# Designing a minibinder against a cyanobacterial SGNH esterase domain

The target was an SGNH hydrolase-type esterase domain-containing protein from Cyanobacteriota.

Target sequence: MRIPVLSSQGEVKSCRLPSNCDCRIVFSFGANDTTVENGKRRVEVADSLNYARQILNLAKHHYPVLMISPAPILDAAQNQRTIDLSQQLAQLCNEISIPYLDVFTPLSVSTIWIQEVEAGDGAHPDIGGYSEYAQLVQNWSAWMEWFKEF

Starting binder sequence: MAMSPEELLKEILKDQEKLPGATLIFIMRDYDDPDNINVYVYEVKDGKVVEREASPEMRKMVKENR

Predicted starting complex, target first:
Amino acid sequence: MRIPVLSSQGEVKSCRLPSNCDCRIVFSFGANDTTVENGKRRVEVADSLNYARQILNLAKHHYPVLMISPAPILDAAQNQRTIDLSQQLAQLCNEISIPYLDVFTPLSVSTIWIQEVEAGDGAHPDIGGYSEYAQLVQNWSAWMEWFKEF
Amino acid sequence: MAMSPEELLKEILKDQEKLPGATLIFIMRDYDDPDNINVYVYEVKDGKVVEREASPEMRKMVKENR
Repeated sequence: MRIPVLSSQGEVKSCRLPSNCDCRIVFSFGANDTTVENGKRRVEVADSLNYARQILNLAKHHYPVLMISPAPILDAAQNQRTIDLSQQLAQLCNEISIPYLDVFTPLSVSTIWIQEVEAGDGAHPDIGGYSEYAQLVQNWSAWMEWFKEF
Repeated sequence: MAMSPEELLKEILKDQEKLPGATLIFIMRDYDDPDNINVYVYEVKDGKVVEREASPEMRKMVKENR
């Protein structure tokens, strides 16, 4: 059994969003960029940063934006690549004035997160880990500031 | 030139292969019904974009910060 997130069906052509709304956007990416397949990283660091800069700048030009770091997995070598990328993504977000939440550091020492990831597929926790993730977001000042203005 | 949220989403997803495993969360409040906050979640998986329902935890996060 996977996480409590309910899946819905949707292809690119079925992506519909209303237009007469206050819109705010949260991004999370980079965790899959650091996968190594046949000795080759899926997305090189320079490319990850270039794509992130393009997408985040495009989005922030129109709407308020927040970004959340990748989360730790079981594979220690990949975690080292991911924390290195996350540090550079944090620097990028600081340069372009997008608040960045580091969930990697606290979750990497969470007994609940580590145990649930190990018991699962090595990358995804269960209910306890996702609750800790949600708590990190709820306690984040940039997140709380968004809802003061709603 | 201002982009609607839908236009922005489609523009971002034009190069979706460059965003493996990305999650995009749109938090939207209708100007005509400001107590109603809607959450739209999109994930890039296996070269496809998948729309997901926001989890109960995510909806609670949005509701409890009001």

All structures and effects on binding described here were computed, not measured.

## The first helix and the edges of the interface

The first mutant changed the binder's L to H at position 8 and Y to W at position 31. L8, in the first helix, lay against target L58, A59 and Y63, while Y31, in a loop, touched target N20, C21 and D22. This mutant was predicted to bind far worse than the start. The binder shifted, H8 kept only Y63, now with a hydrogen bond, and W31 lost C21. Histidine may have suited leucine's greasy site poorly, though either mutation could have been responsible.

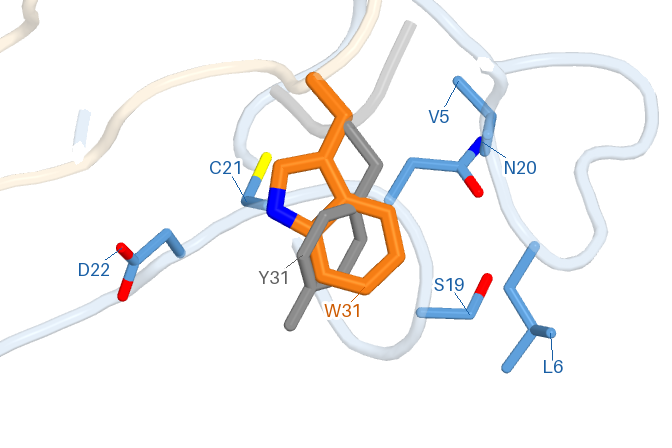
Y to W at position 31 near target S19 to D22, with the old side chain gray, the new one orange and target residues blue. Here and below, any dashes link polar atoms that lie close in one sampled model; the discussion ignores those that don't recur across predictions.

The next mutant combined D to M at position 30, in the first strand, with E to N at position 64, in the second helix. D30 grazed target N20 and C21, and E64 hydrogen-bonded to target Q138. The modelled interface was essentially unchanged. M30 settled against target P18, N20 and C21, while the shorter N64 lost the hydrogen bond. These effects may have been small or may have cancelled.

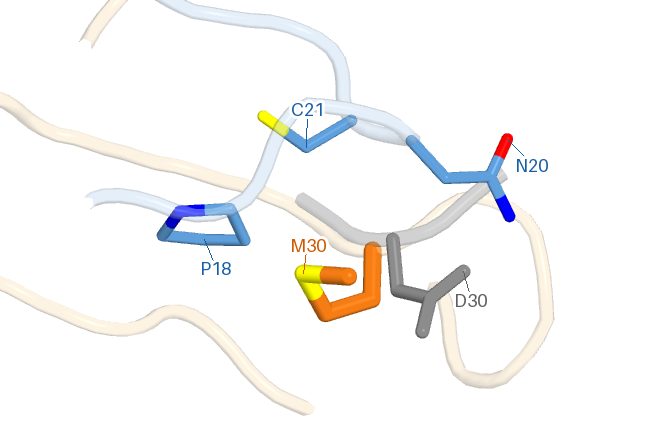
D to M at position 30, with target P18, N20 and C21.

E to Q at position 51 and E to S at position 53 altered the third strand and the following loop, whose backbone bonded to target S8 and L6. Predicted binding stayed about the same. Both pairings disappeared and Q51 only brushed target R2, suggesting that this edge contributed little.

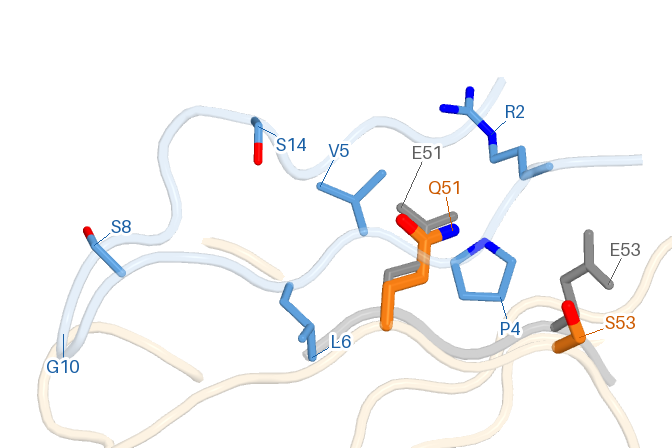
E to Q at position 51 and E to S at position 53, near target R2, L6 and S8.

## The first helix and first strand

Another mutant carried L to I at position 8 and T to I at position 23. L8 touched target L58, A59 and Y63, and T23, in the first strand, paired its backbone with target S28. The modelled interface improved, and this became the running best. I8 contacted target I25, A59, H62 and Y63, while I23 kept the backbone pairing. Isoleucine may have fitted the hydrophobic patch better or supported the strand, but neither mutation was tested alone.

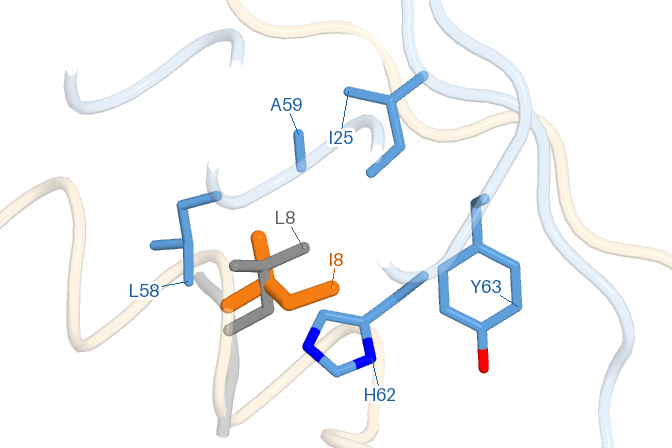
L to I at position 8, with target I25, L58, A59, H62 and Y63.

On that background came L to M at position 9 and K to N at position 18. L9 rested on target C15 and L17, and K18 on target Y51. The mutant was predicted to bind worse. Yet M9 kept both partners and N18 added a hydrogen bond to Y51, so the local contacts did not explain the decline.

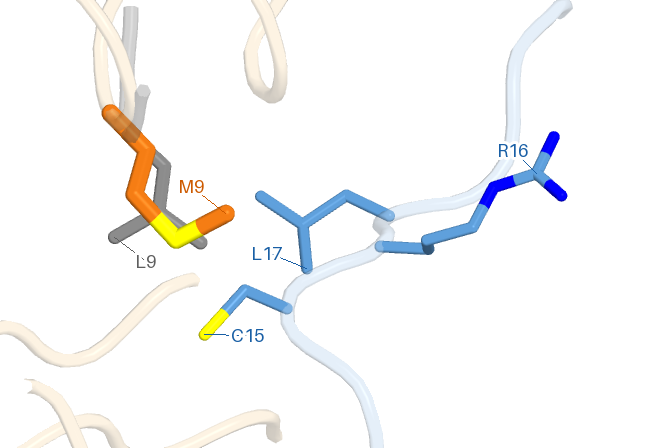
L to M at position 9, with target C15, R16 and L17.

E to D at position 11 was paired with L to Q at position 24. Helix residue E11 leaned on target L58, and strand residue L24 on target F27. Here the modelled interface deteriorated sharply. The binder moved, and the shorter D11 scarcely reached L58. Q24 still met F27, but placing a polar amide against that aromatic ring was plausibly costly.

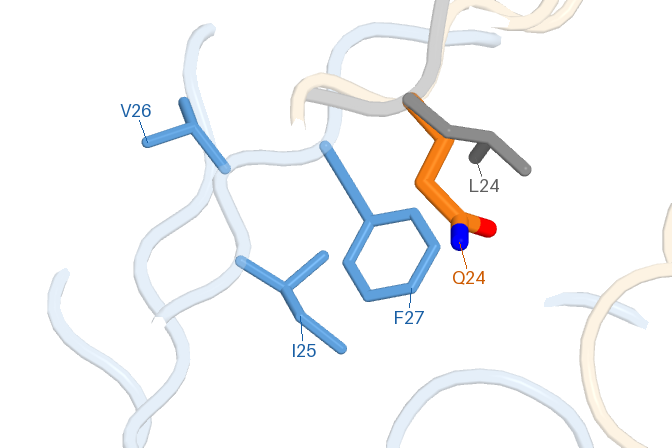
L to Q at position 24, with target I25, V26 and F27.

## The two helices and the strand between them

The following mutant had D to L at position 15 and N to S at position 65, one in each helix. D15 touched target Y51, and N65 touched target F147. It was predicted to bind better and became the running best, carrying both mutations forward with I8 and I23. L15 lay along target Q54, I55 and L58, replacing a charge beside a largely hydrophobic surface. S65 kept F147 and hydrogen-bonded to target W143. Either gain could have mattered.

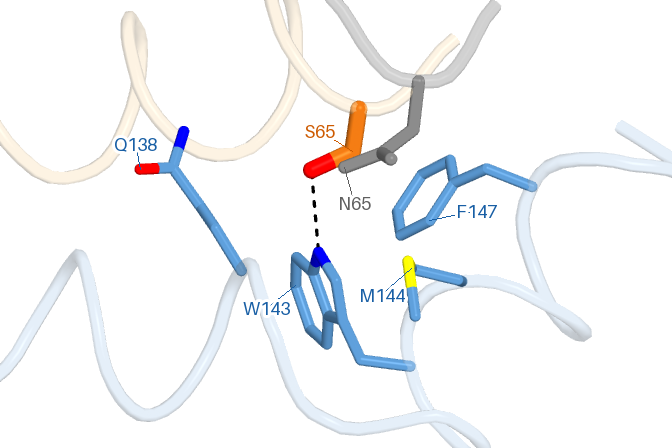
N to S at position 65, with target Q138, W143, M144 and F147.

Next came L to M at position 19 and R to M at position 29. Loop residue L19 nestled against target F29, Y51 and I55. R29 paired its backbone with target D22 and both touched and hydrogen-bonded to target F150. The modelled interface deteriorated. In a displaced binder, M19 traded F29 and I55 for target V43, and M29 only skimmed D22. Loosening both ends of the strand probably hurt.

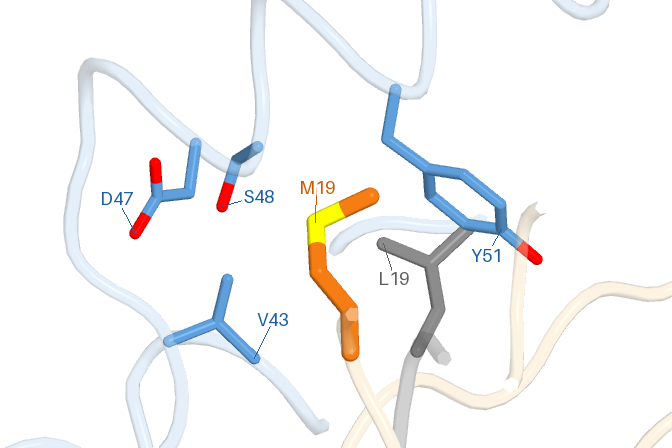
L to M at position 19 near target V43 and Y51, with the old binder laid onto the new pose.

R to F at position 29 accompanied M to L at position 61. R29 held target D22 and F150, while M61, in the second helix, covered target A134, V137, Q138 and W143. Little changed in predicted binding, although the binder moved. F29 preserved the D22 pairing and found target R24, W146 and F147, and L61 kept methionine's partners. Arginine thus seemed dispensable when other contacts replaced its own.

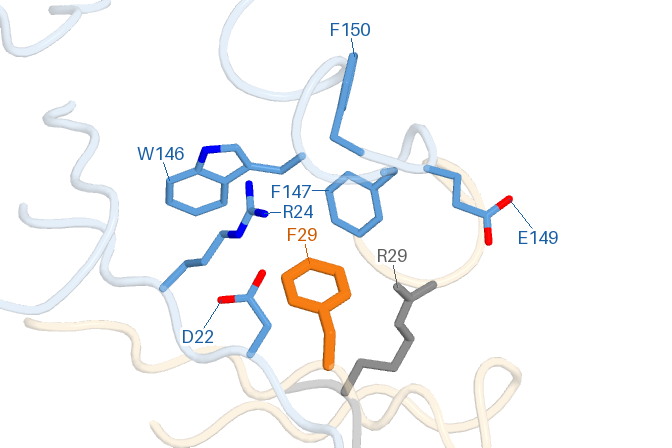
R to F at position 29, with target D22, R24, W146, F147 and F150.

A further mutant introduced Q to L at position 16 and D to N at position 30, where the old residues touched target I55 and P18, respectively. The modelled interface held level. L16 added target F27 and F29, and N30 stayed on P18. However, the binder repositioned and its I12 lost I55, perhaps offsetting the gain.

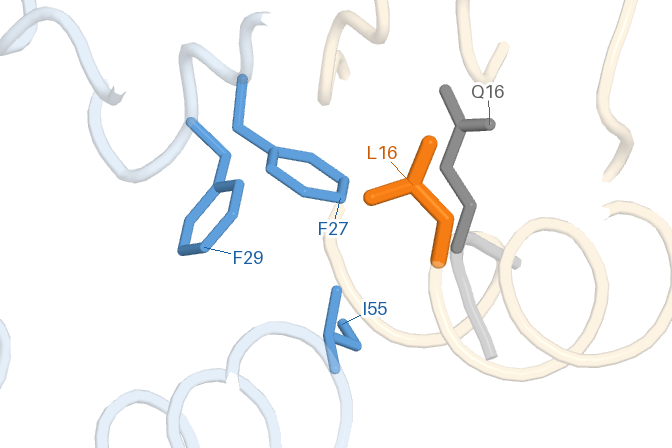
Q to L at position 16, with target F27, F29 and I55.

## The periphery

Y to A at position 42, in the second strand, came with K to Q at position 60, in the second helix. The old residues made only glancing contact with target C15 and Q138, respectively. This mutant was predicted to bind much worse. A42 had no lasting target contact, and Q60 met target A134. Those changes hardly explained the result; the tyrosine may have supported the binder's own fold.

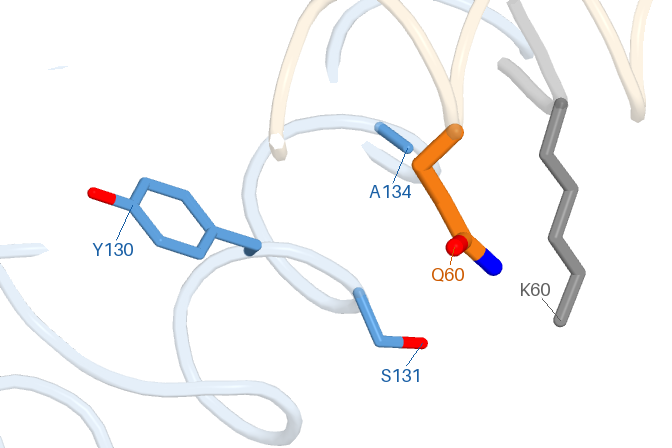
K to Q at position 60 near target Y130, S131 and A134, with the old binder laid onto the new pose.

K to M at position 10 was joined by R to K at position 66. K10 had no stable partner on the target, and the terminal R66 just brushed target F147. Predicted binding was much as before. M10 reached target P4, V5, L6 and V12, while K66 behaved like the arginine. Again, the target's N-terminal stretch appeared to offer little.

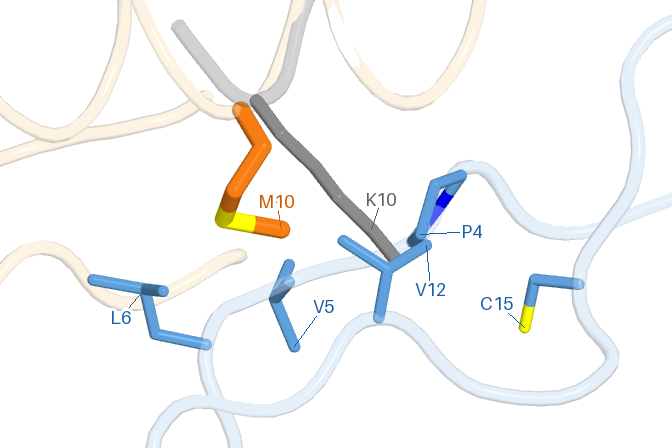
K to M at position 10, with target P4, V5, L6, V12 and C15.

## The central hydrophobic surface and its surroundings

One mutant combined I to A at position 12 with D to Q at position 30. I12, in the first helix, sat among target F27, I55, L58 and A59, and D30 touched target P18. It was predicted to bind worse than the running best. A12 retained only I55, and Q30 grazed target C21. Since position 30 had tolerated other residues, the lost hydrophobic bulk at position 12 was the likelier cause.

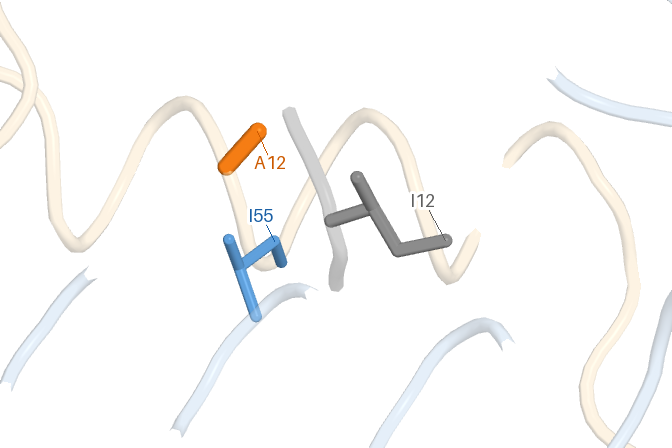
I to A at position 12 beside target I55, with the old binder laid onto the new pose.

G to Q at position 21 and I to S at position 23 altered the entry to the first strand. G21 lightly touched target N32, and I23 paired with target S28. The modelled interface deteriorated severely. Q21 contacted N32 and S23 kept the pairing, so the cause may have been conformational. Glycine permits unusual turns, and serine favors strands less than the β-branched threonine and isoleucine.

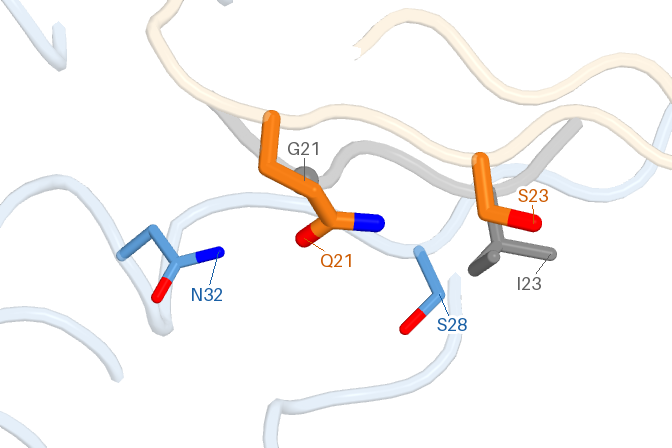
G to Q at position 21 and I to S at position 23, with target S28 and N32.

I to Y at position 12 was tried with I to D at position 25. I12 occupied the patch around target F27 and I55, while I25 lay against target V26 and paired with its backbone. The prediction was for far worse binding. The binder shifted, Y12 kept only I55, and D25 retained the backbone bond but lost the packing. Tyrosine was perhaps too large where alanine had been too small, and aspartate put a charge beside a hydrophobic residue.

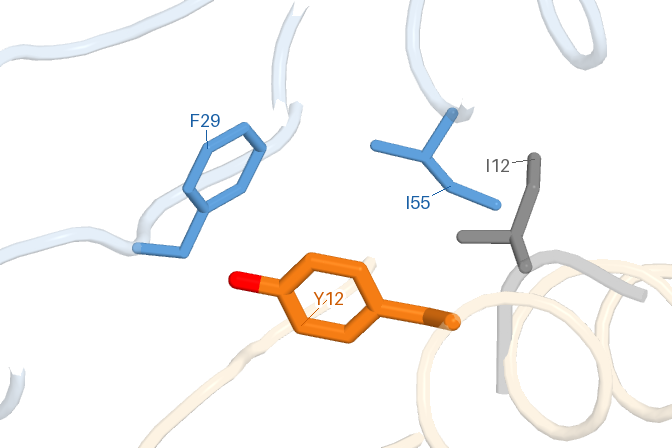
I to Y at position 12 near target F29 and I55, with the old binder laid onto the new pose.

I to R at position 8 came with M to H at position 61. I8 touched target H62 and Y63, and M61 spanned target A134, V137, Q138 and W143. The mutant was predicted to bind worse. R8 kept both partners, while H61 hydrogen-bonded to Q138 but lost V137 and W143. Together with the earlier variants, this suggested that both sites preferred nonpolar side chains.

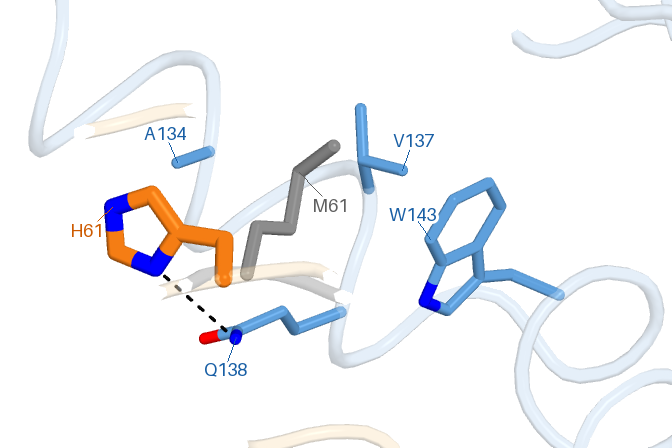
M to H at position 61, with target A134, V137, Q138 and W143.

## What the target wants from a binder

The best design overall carried L to I at position 8, D to L at position 15, T to I at position 23 and N to S at position 65. It was predicted to bind better than the start, with a confidently modelled interface.

Final binder sequence: MAMSPEEILKEILKLQEKLPGAILIFIMRDYDDPDNINVYVYEVKDGKVVEREASPEMRKMVKESR

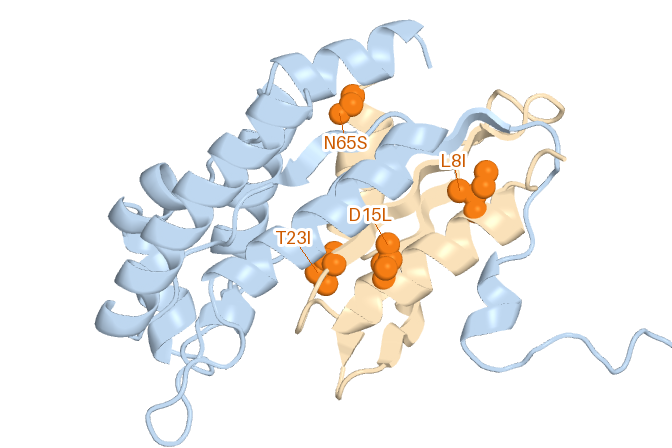
The whole final complex, with the target pale blue, the binder pale orange and side chains that differ from the start as orange spheres.

Because mutations came in pairs, individual preferences remain inferences. The predictions favored a binder strand whose backbone at positions 23, 25, 27 and 29 paired with target S28, V26, R24 and D22. It fared best with glycine at 21, isoleucine at 23, and hydrophobic residues at 24 and 25 against target F27 and V26.

Alongside it, they favored medium-sized aliphatic side chains at binder positions 8, 12, 15 and 19, covering the target helix from Y51 to Y63 and the neighbouring F27 and F29. In the second helix, methionine or leucine at 61 suited target V137 and W143, and serine at 65 offered a hydrogen bond to W143.

The predictions argued against polar or charged residues at these hydrophobic sites, shrinking or enlarging binder I12, and removing binder Y42. Added contacts at binder positions 10, 16 and 30 brought no clear predicted benefit.